Student: The target is the metallopeptidase ImmA from Clostridia: MNRRIKRIIAYYKRKLGTNDPLKIAQYLKIQVYFCPLGNIAGNYVYIRRVKWIFVNSDIEDDVFRQIVLAHELGHAILHPKENCAFMAHQTLLLTSRIERQANMFAAHLLISDDLLRNFSDFTHSQFCDCTGYPEELLNLRLIEQ
The starting minibinder is: SYQEKLKKEFNEYLAKAMKALDKMEKYLKKKDYKNYEKYLKEFFYYLDKALYLHKKIKEPEVTFLAKVLIKYGEINTAYKAQ

Modelled complex:
């Protein structure tokens, strides 16, 4: 799975010059909307051959909103027809196989090799303080599988 | 205005689609798959009309659409699990 995720991310970096999940979603013609969702962080829906991503606009933390978008993009790319209207989990720790794969996608997309290299002298805590990423996301990025 | 008419009709079709989802959920709990499929067809009829209008609306407000699609996915996932 990690080899597939890395290959996909390298493809979009080469094709689009970016790892920005919104630009990748736009390239893929995914309908992305930010709107109030109450207790739901985000959701991916495939219906009538259209991919929809909804991200909760009430999330105040810009970094966490970006993580949610990257997670739902992971569903759109890795599980395009399987996860119709499943509520996204906000935790990165214990999830189903499909949710774990979407979290792994988000970790590898957002925490690039270039970013890790730029912070190679930092502790994990210092990295997370500077970037705003939770340690759980960094831990997922550093897992060799 | 034309845009206000489109937005009103869009929300009216979403309301009908949501009512069809409520019936789908009811019949799924009863394991009445004949009526489930009847209201699934009704849901798609109203959803298709709503999505057609959505394309014509400038800066559409999508909170209700998101709720409809999320509920559909929850019900559809439960259906596939049976």
């Amino acid at each position: 799975m990690n080899r597939r995720i890395k290959r996909i991310i390298a493809y979009y970096k080469r094709k689009l010059g970016t790892n920005d999940p919104l630009k990748i979603a736009q390239y893929l013609k995914i309908q992305v909307y930010f709107c109030p969702l109450g207790n739901i962080a985000g959701n991916y829906v495939y219906i009538r051959r259209v991919k929809w991503i909804f991200v909760n606009s009430d999330i105040e933390d810009d970094v966490f909103r970006q993580i949610v978008l990257a997670h739902e993009l992971g569903h759109a790319i890795l599980h395009p027809k399987e996860n119709c209207a499943f509520m996204a989990h906000q935790t990165l720790l214990l999830t189903s196989r499909i949710e774990r794969q979407a979290n792994m996608f988000a970790a590898h997309l957002l925490i690039s090799d270039d970013l890790l290299r730029n912070f190679s002298d930092f502790t994990h805590s210092q990295f997370c303080d500077c970037t705003g990423y939770p340690e759980e996301l960094l831990n997922l990025r550093l897992i060799e599988q | 205005s034309y845009q206000e008419k489109l937005k009103k009709e869009f929300n009216e079709y979403l309301a009908k689609a949501m009512k069809a989802l409520d019936k789908m959920e009811k019949y799924l709990k009863k394991k009445d798959y004949k009526n489930y499929e009847k209201y699934l067809k009704e849901f798609f009829y109203y959803l298709d009309k709503a999505l057609y209008l959505h394309k014509k609306i400038k800066e559409p407000e999508v909170t209700f659409l998101a709720k409809v699609l999320i509920k559909y996915g929850e019900i559809n996932t439960a259906y596939k699990a049976q």

Tutor: All the structures and binding outcomes we discuss are computed, not measured.

Student: The first trial changes the binder's D to F at position 48 and E to R at position 74. D48 forms a salt bridge with the target's R48, and E74 grazes its A85. Is this a predicted improvement?

Tutor: No, it's a large step backward, and no reliable bound pose emerges. Losing the salt bridge may matter, but either substitution could be responsible.

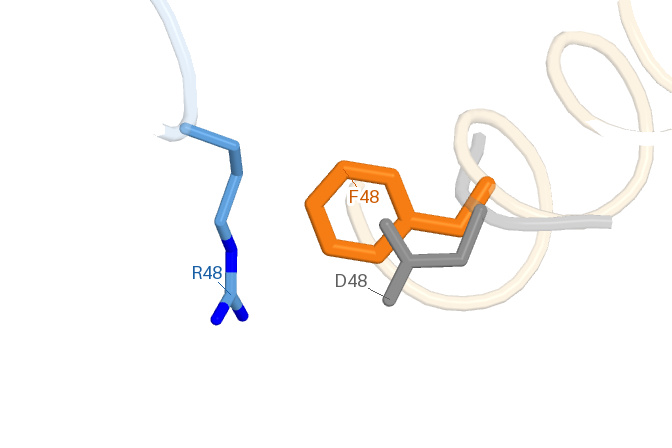
D to F at position 48 near the target's R48, with the old side chain gray, the new one orange and target residues blue. Throughout, dashed lines are the polar contacts of just the one model drawn; only those that persist from model to model count as bonds in the text.

Student: What are L to R at position 69 and I to E at position 70 likely to do to binding? L69 rests against the target's V45, I47, W52 and F54, and I70 against its I40 and N43.

Tutor: Likely diminish it greatly. The binder has no dependable placement. Both substitutions bring charge to a mostly hydrophobic surface, where shedding water is probably costly.

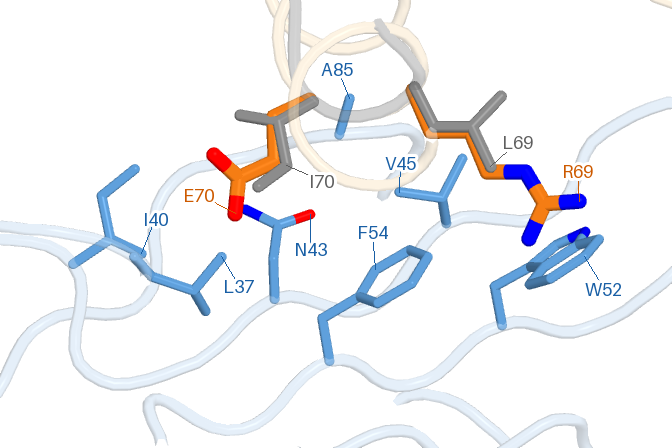
L to R at position 69 and I to E at position 70, overlaid on the parent's pose near the target's I40, N43, V45, W52 and F54.

Student: Any binding benefit from L to I at position 65 with A to E at position 66? They contact the target's W52 and F54, respectively.

Tutor: None. The pair is a severe predicted liability, leaving the pose uncertain. Glutamate may be too large and polar for alanine's spot, though isoleucine's different branching could also contribute.

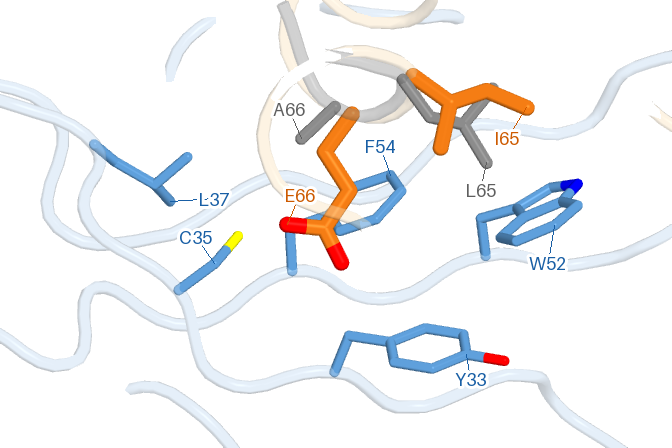
L to I at position 65 and A to E at position 66, overlaid on the parent's pose near the target's Y33, C35, W52 and F54.

Student: The binder's Y72 lies against the target's I47. Is Y to I at position 72 expected to improve on the parent?

Tutor: No, it's on par. Isoleucine only brushes I47, but the pose shifts and the binder's T63 meets the target's P36. That gain may offset the thinner contact. We keep the parent.

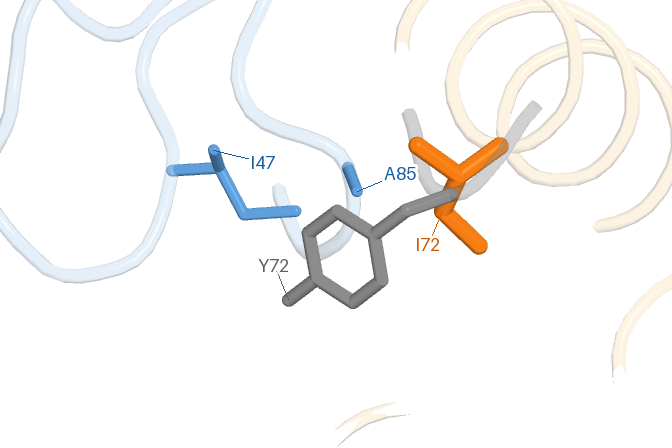
Y to I at position 72, with the target's I47 and A85.

Student: What are L to I at position 51 and E to D at position 74 likely to do? L51 sits against the target's W52, while E74 just reaches its A85.

Tutor: Likely nothing, so neither is kept. I51 still meets W52, and the shorter D74 has no lasting target contact. The pair seems to preserve the hydrophobic packing while giving up only a marginal touch.

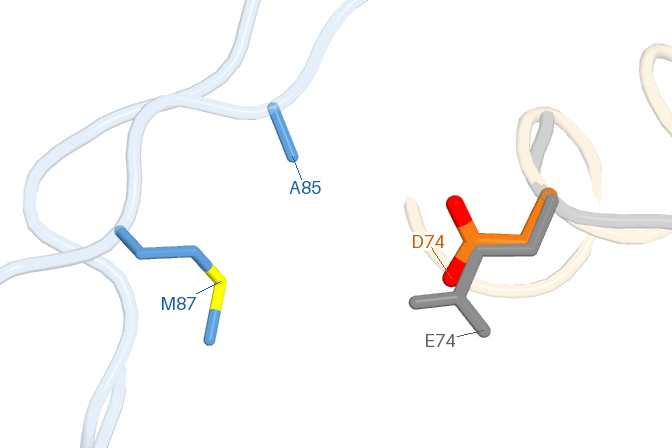
E to D at position 74, with the target's A85 and M87.

Student: Any binding benefit from H to F at position 54? This histidine, on the binder's second helix, leans on the target's W52.

Tutor: Yes, a predicted benefit. Phenylalanine keeps W52 and also reaches the target's Y33. A larger, nonpolar ring probably suits these aromatic neighbors better. This variant becomes the parent.

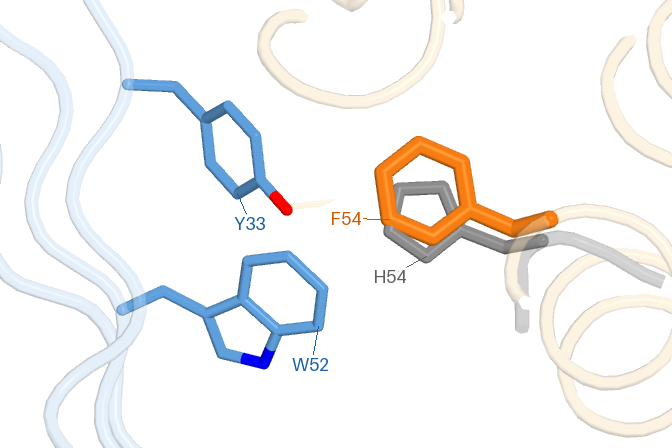
H to F at position 54, with the target's Y33 and W52.

Student: Next come F to Y at position 44 and E to Q at position 74. F44 contacts the target's I47 and R48, and E74 has no stable partner in this parent. Is that a predicted improvement?

Tutor: Yes, an improvement, and both carry forward into the new parent. Y44 keeps the same partners, and Q74 skims the target's A85. The binder's N76 gains a hydrogen bond to the target's N83, while the binder's F54 loses touch with W52. The new bond may help, but we can't credit either substitution alone.

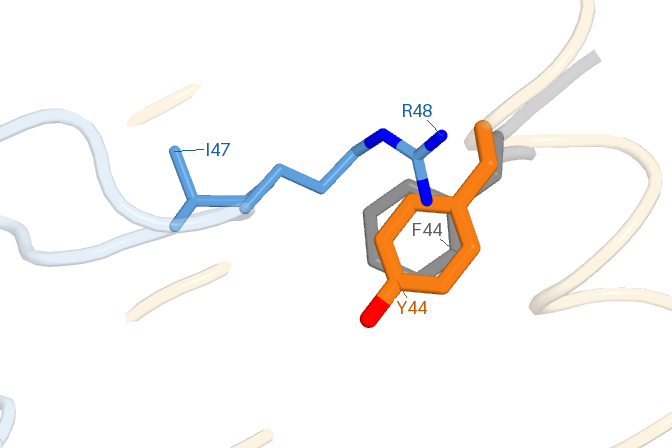
F to Y at position 44, with the target's I47 and R48.

Student: The binder's F54 now rests on the target's Y33. What's F to Y at position 54 likely to do to binding?

Tutor: Likely diminish it. Tyrosine makes a hydrogen bond to Y33 in place of the packing contact. Since phenylalanine also beats histidine here, I infer that this spot prefers a nonpolar ring. A new hydrogen bond need not repay the cost of taking a hydroxyl out of water.

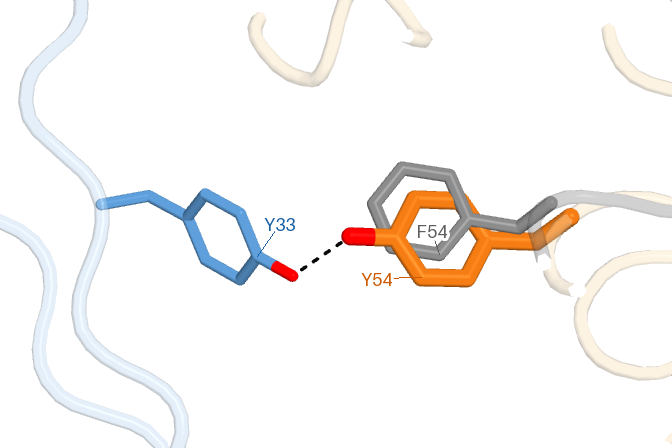
F to Y at position 54, with the target's Y33.

Student: Any benefit from A to K at position 66 with Q to E at position 74? A66 nestles against the target's F54, and Q74 lightly touches its A85.

Tutor: None. It's a major predicted liability, with no trustworthy pose. Earlier parents tolerate E74, so suspicion falls on lysine, which may be too long and too polar for this spot.

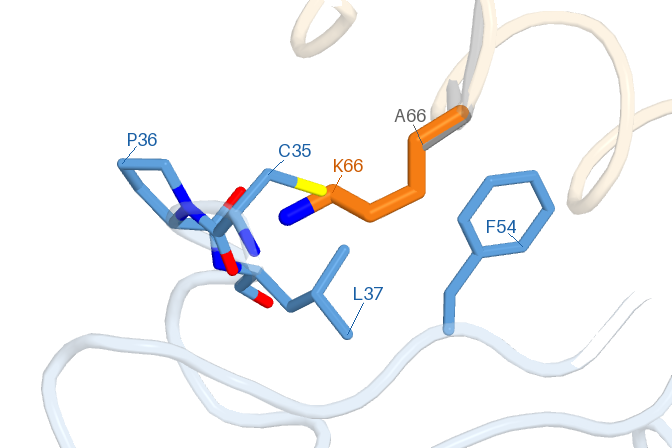
A to K at position 66, overlaid on the parent's pose near the target's C35, P36, L37 and F54.

Student: Take F to W at position 43 and L to M at position 69. F43 contacts the target's I47, and L69 its I47, W52 and F54. Is the variant predicted to beat the parent?

Tutor: No, it's a step backward. M69 retains leucine's partners, but W43 hardly reaches I47, and the binder's Y44 and L47 both lose contact with it. The bulkier ring may disturb this cluster, though methionine could share the blame.

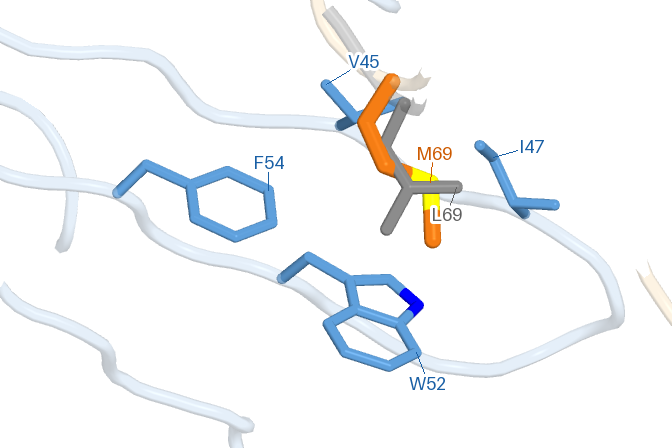
L to M at position 69, with the target's V45, I47, W52 and F54.

Student: What's Y to D at position 44 likely to do? The tyrosine lies against the target's I47 and R48.

Tutor: Likely diminish binding sharply. D44 stays against R48, adding a salt bridge and a backbone hydrogen bond to it. Yet it loses I47, and the bond from the binder's N76 to the target's N83 disappears. The ring that phenylalanine and tyrosine both supply is apparently worth more than another charge pair.

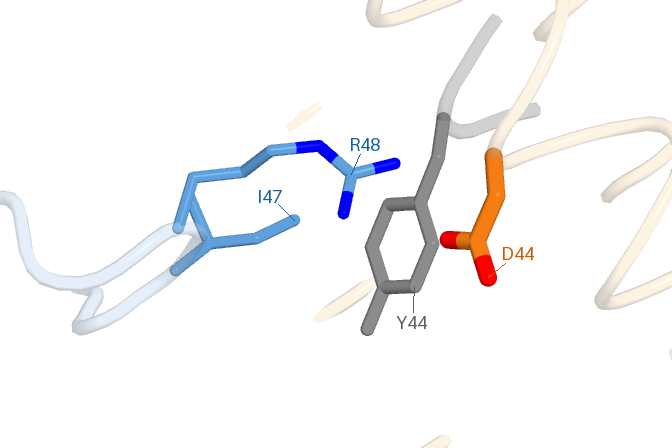
Y to D at position 44, with the target's I47 and R48.

Student: Any binding benefit from Y to R at position 72, where the tyrosine contacts the target's I47?

Tutor: None. It's a large predicted liability. Arginine still touches I47, but the pose moves. The binder's F54 regains the target's W52, while its F43 and Y44 leave I47 and its N76 no longer bonds to N83. Isoleucine is tolerated here in the starting design, so charge seems a likelier problem than losing the ring.

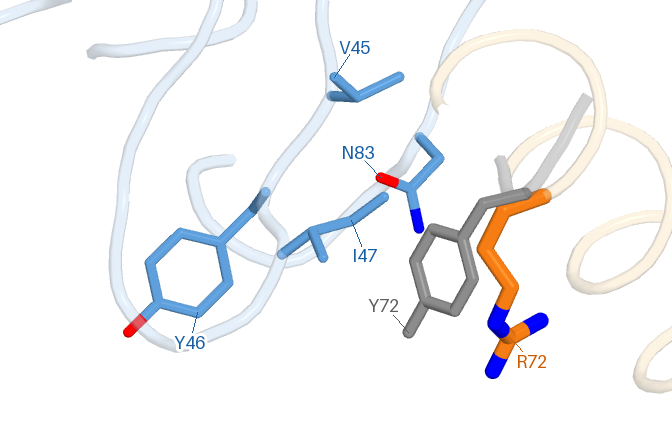
Y to R at position 72, with the target's V45, Y46, I47 and N83.

Student: In this parent, I70 on the third helix touches the target's N43. Is I to F at position 70 a predicted improvement?

Tutor: No, it's on par, so I70 stays. Phenylalanine spreads across the target's I40, N43, A85 and F86. The binder's D48 also packs against the target's R48, and its Y72 reaches V45. There seems to be room for a ring, but the contacts don't explain why nothing is gained.

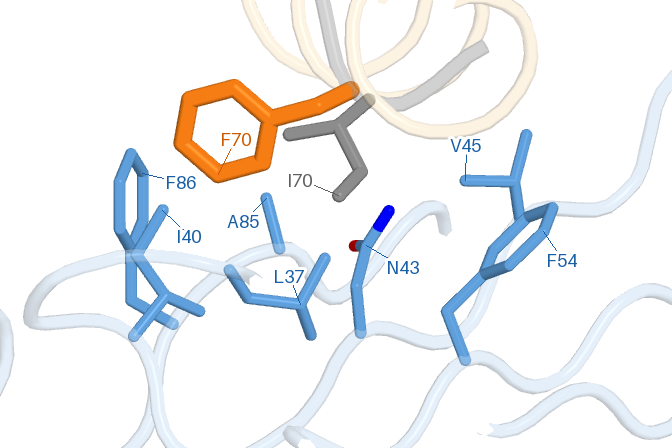
I to F at position 70, with the target's I40, N43, A85 and F86.

Student: What are D to K at position 48 and Y to V at position 72 likely to do? D48 pairs with the target's R48, and Y72 rests on its I47.

Tutor: Likely diminish binding greatly. K48 lies against R48, putting two positive charges together. V72 keeps contact with I47, but the binder's N76 loses its bond to N83. Repulsion in place of a salt bridge is a plausible cause, although the smaller valine may cost something too.

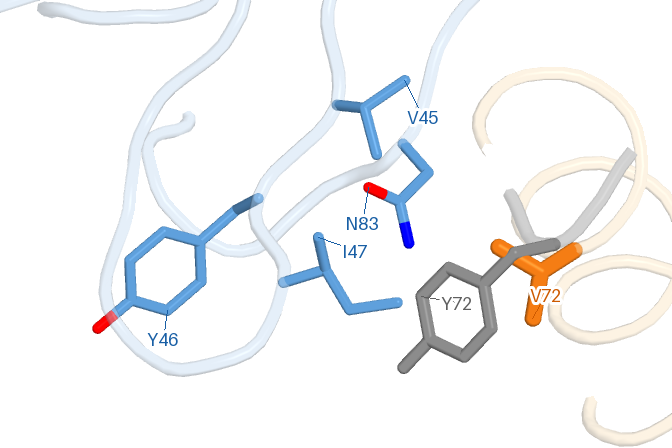
Y to V at position 72, with the target's V45, Y46, I47 and N83.

Student: Any benefit from L to R at position 69 by itself? The leucine sits among the target's I47, W52 and F54.

Tutor: None. It's a severe predicted liability, and no convincing pose remains. So arginine is enough to do the damage without a change at position 70, probably because this hydrophobic patch offers its charge no partner.

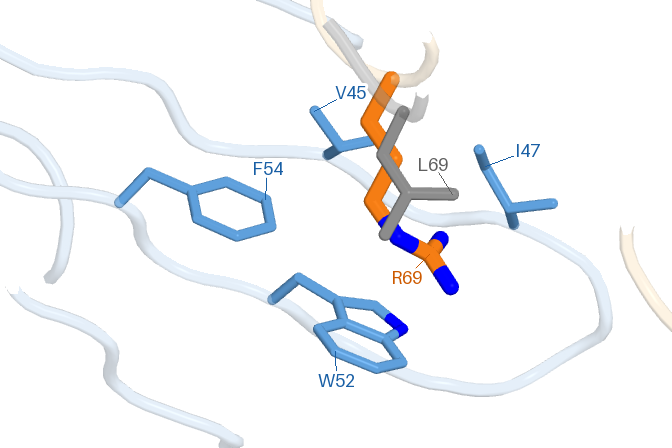
L to R at position 69, with the target's V45, I47, W52 and F54.

Student: Consider E to D at position 37 and V to T at position 62. E37 has no regular target contact, and V62 touches the target's Y33 and C35. Is the pair expected to improve on the parent?

Tutor: No, it's on par, and the parent stays. D37 likewise makes no lasting contact, while T62 keeps Y33 and C35, presumably because threonine closely matches valine's shape.

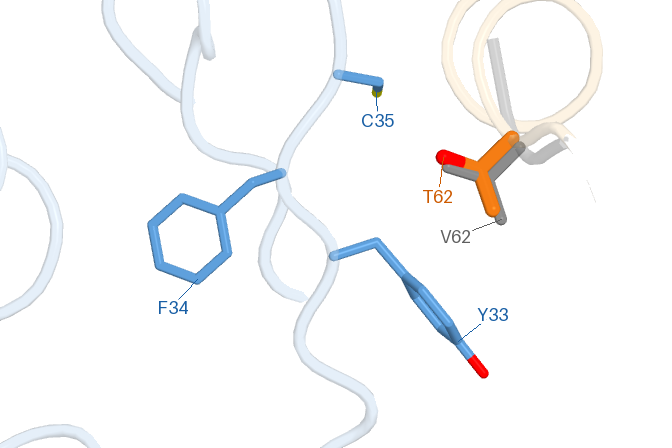
V to T at position 62, with the target's Y33, F34 and C35.

Student: Which design comes out best overall?

Tutor: The one carrying F to Y at position 44, H to F at position 54 and E to Q at position 74. It is predicted to bind far better than the start, with a confidently modelled interface: SYQEKLKKEFNEYLAKAMKALDKMEKYLKKKDYKNYEKYLKEFYYYLDKALYLFKKIKEPEVTFLAKVLIKYGQINTAYKAQ

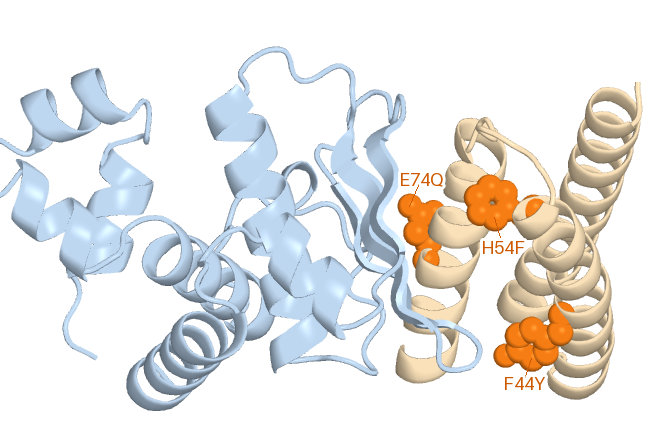
The final complex, with the target pale blue, the binder pale orange and side chains that differ from the start as orange spheres.

Student: What does this target want from a binder?

Tutor: The predictions favor hydrophobic cover from the second and third helices over the target's strand residues Y33, I47, W52 and F54. The binder's L69 is central, flanked by L65 and a small A66. Its F43, L47, Y72 and an aromatic residue at position 44 gather around the target's I47. Position 51 takes leucine or isoleucine against W52, and position 54 does best with phenylalanine against Y33. Position 62 accepts valine or threonine, and position 70 isoleucine or phenylalanine.

Polar contacts sit around this patch: the binder's D48 pairs with the target's R48, and its N76 and T77 hydrogen-bond to N83, the latter through that residue's backbone.

The predictions argue against arginine at binder positions 69 and 72, aspartate at 44 and tyrosine at 54. With less certainty, since these come only in paired substitutions, they also discourage long charged residues at 66, tryptophan at 43 and giving up the acid at 48.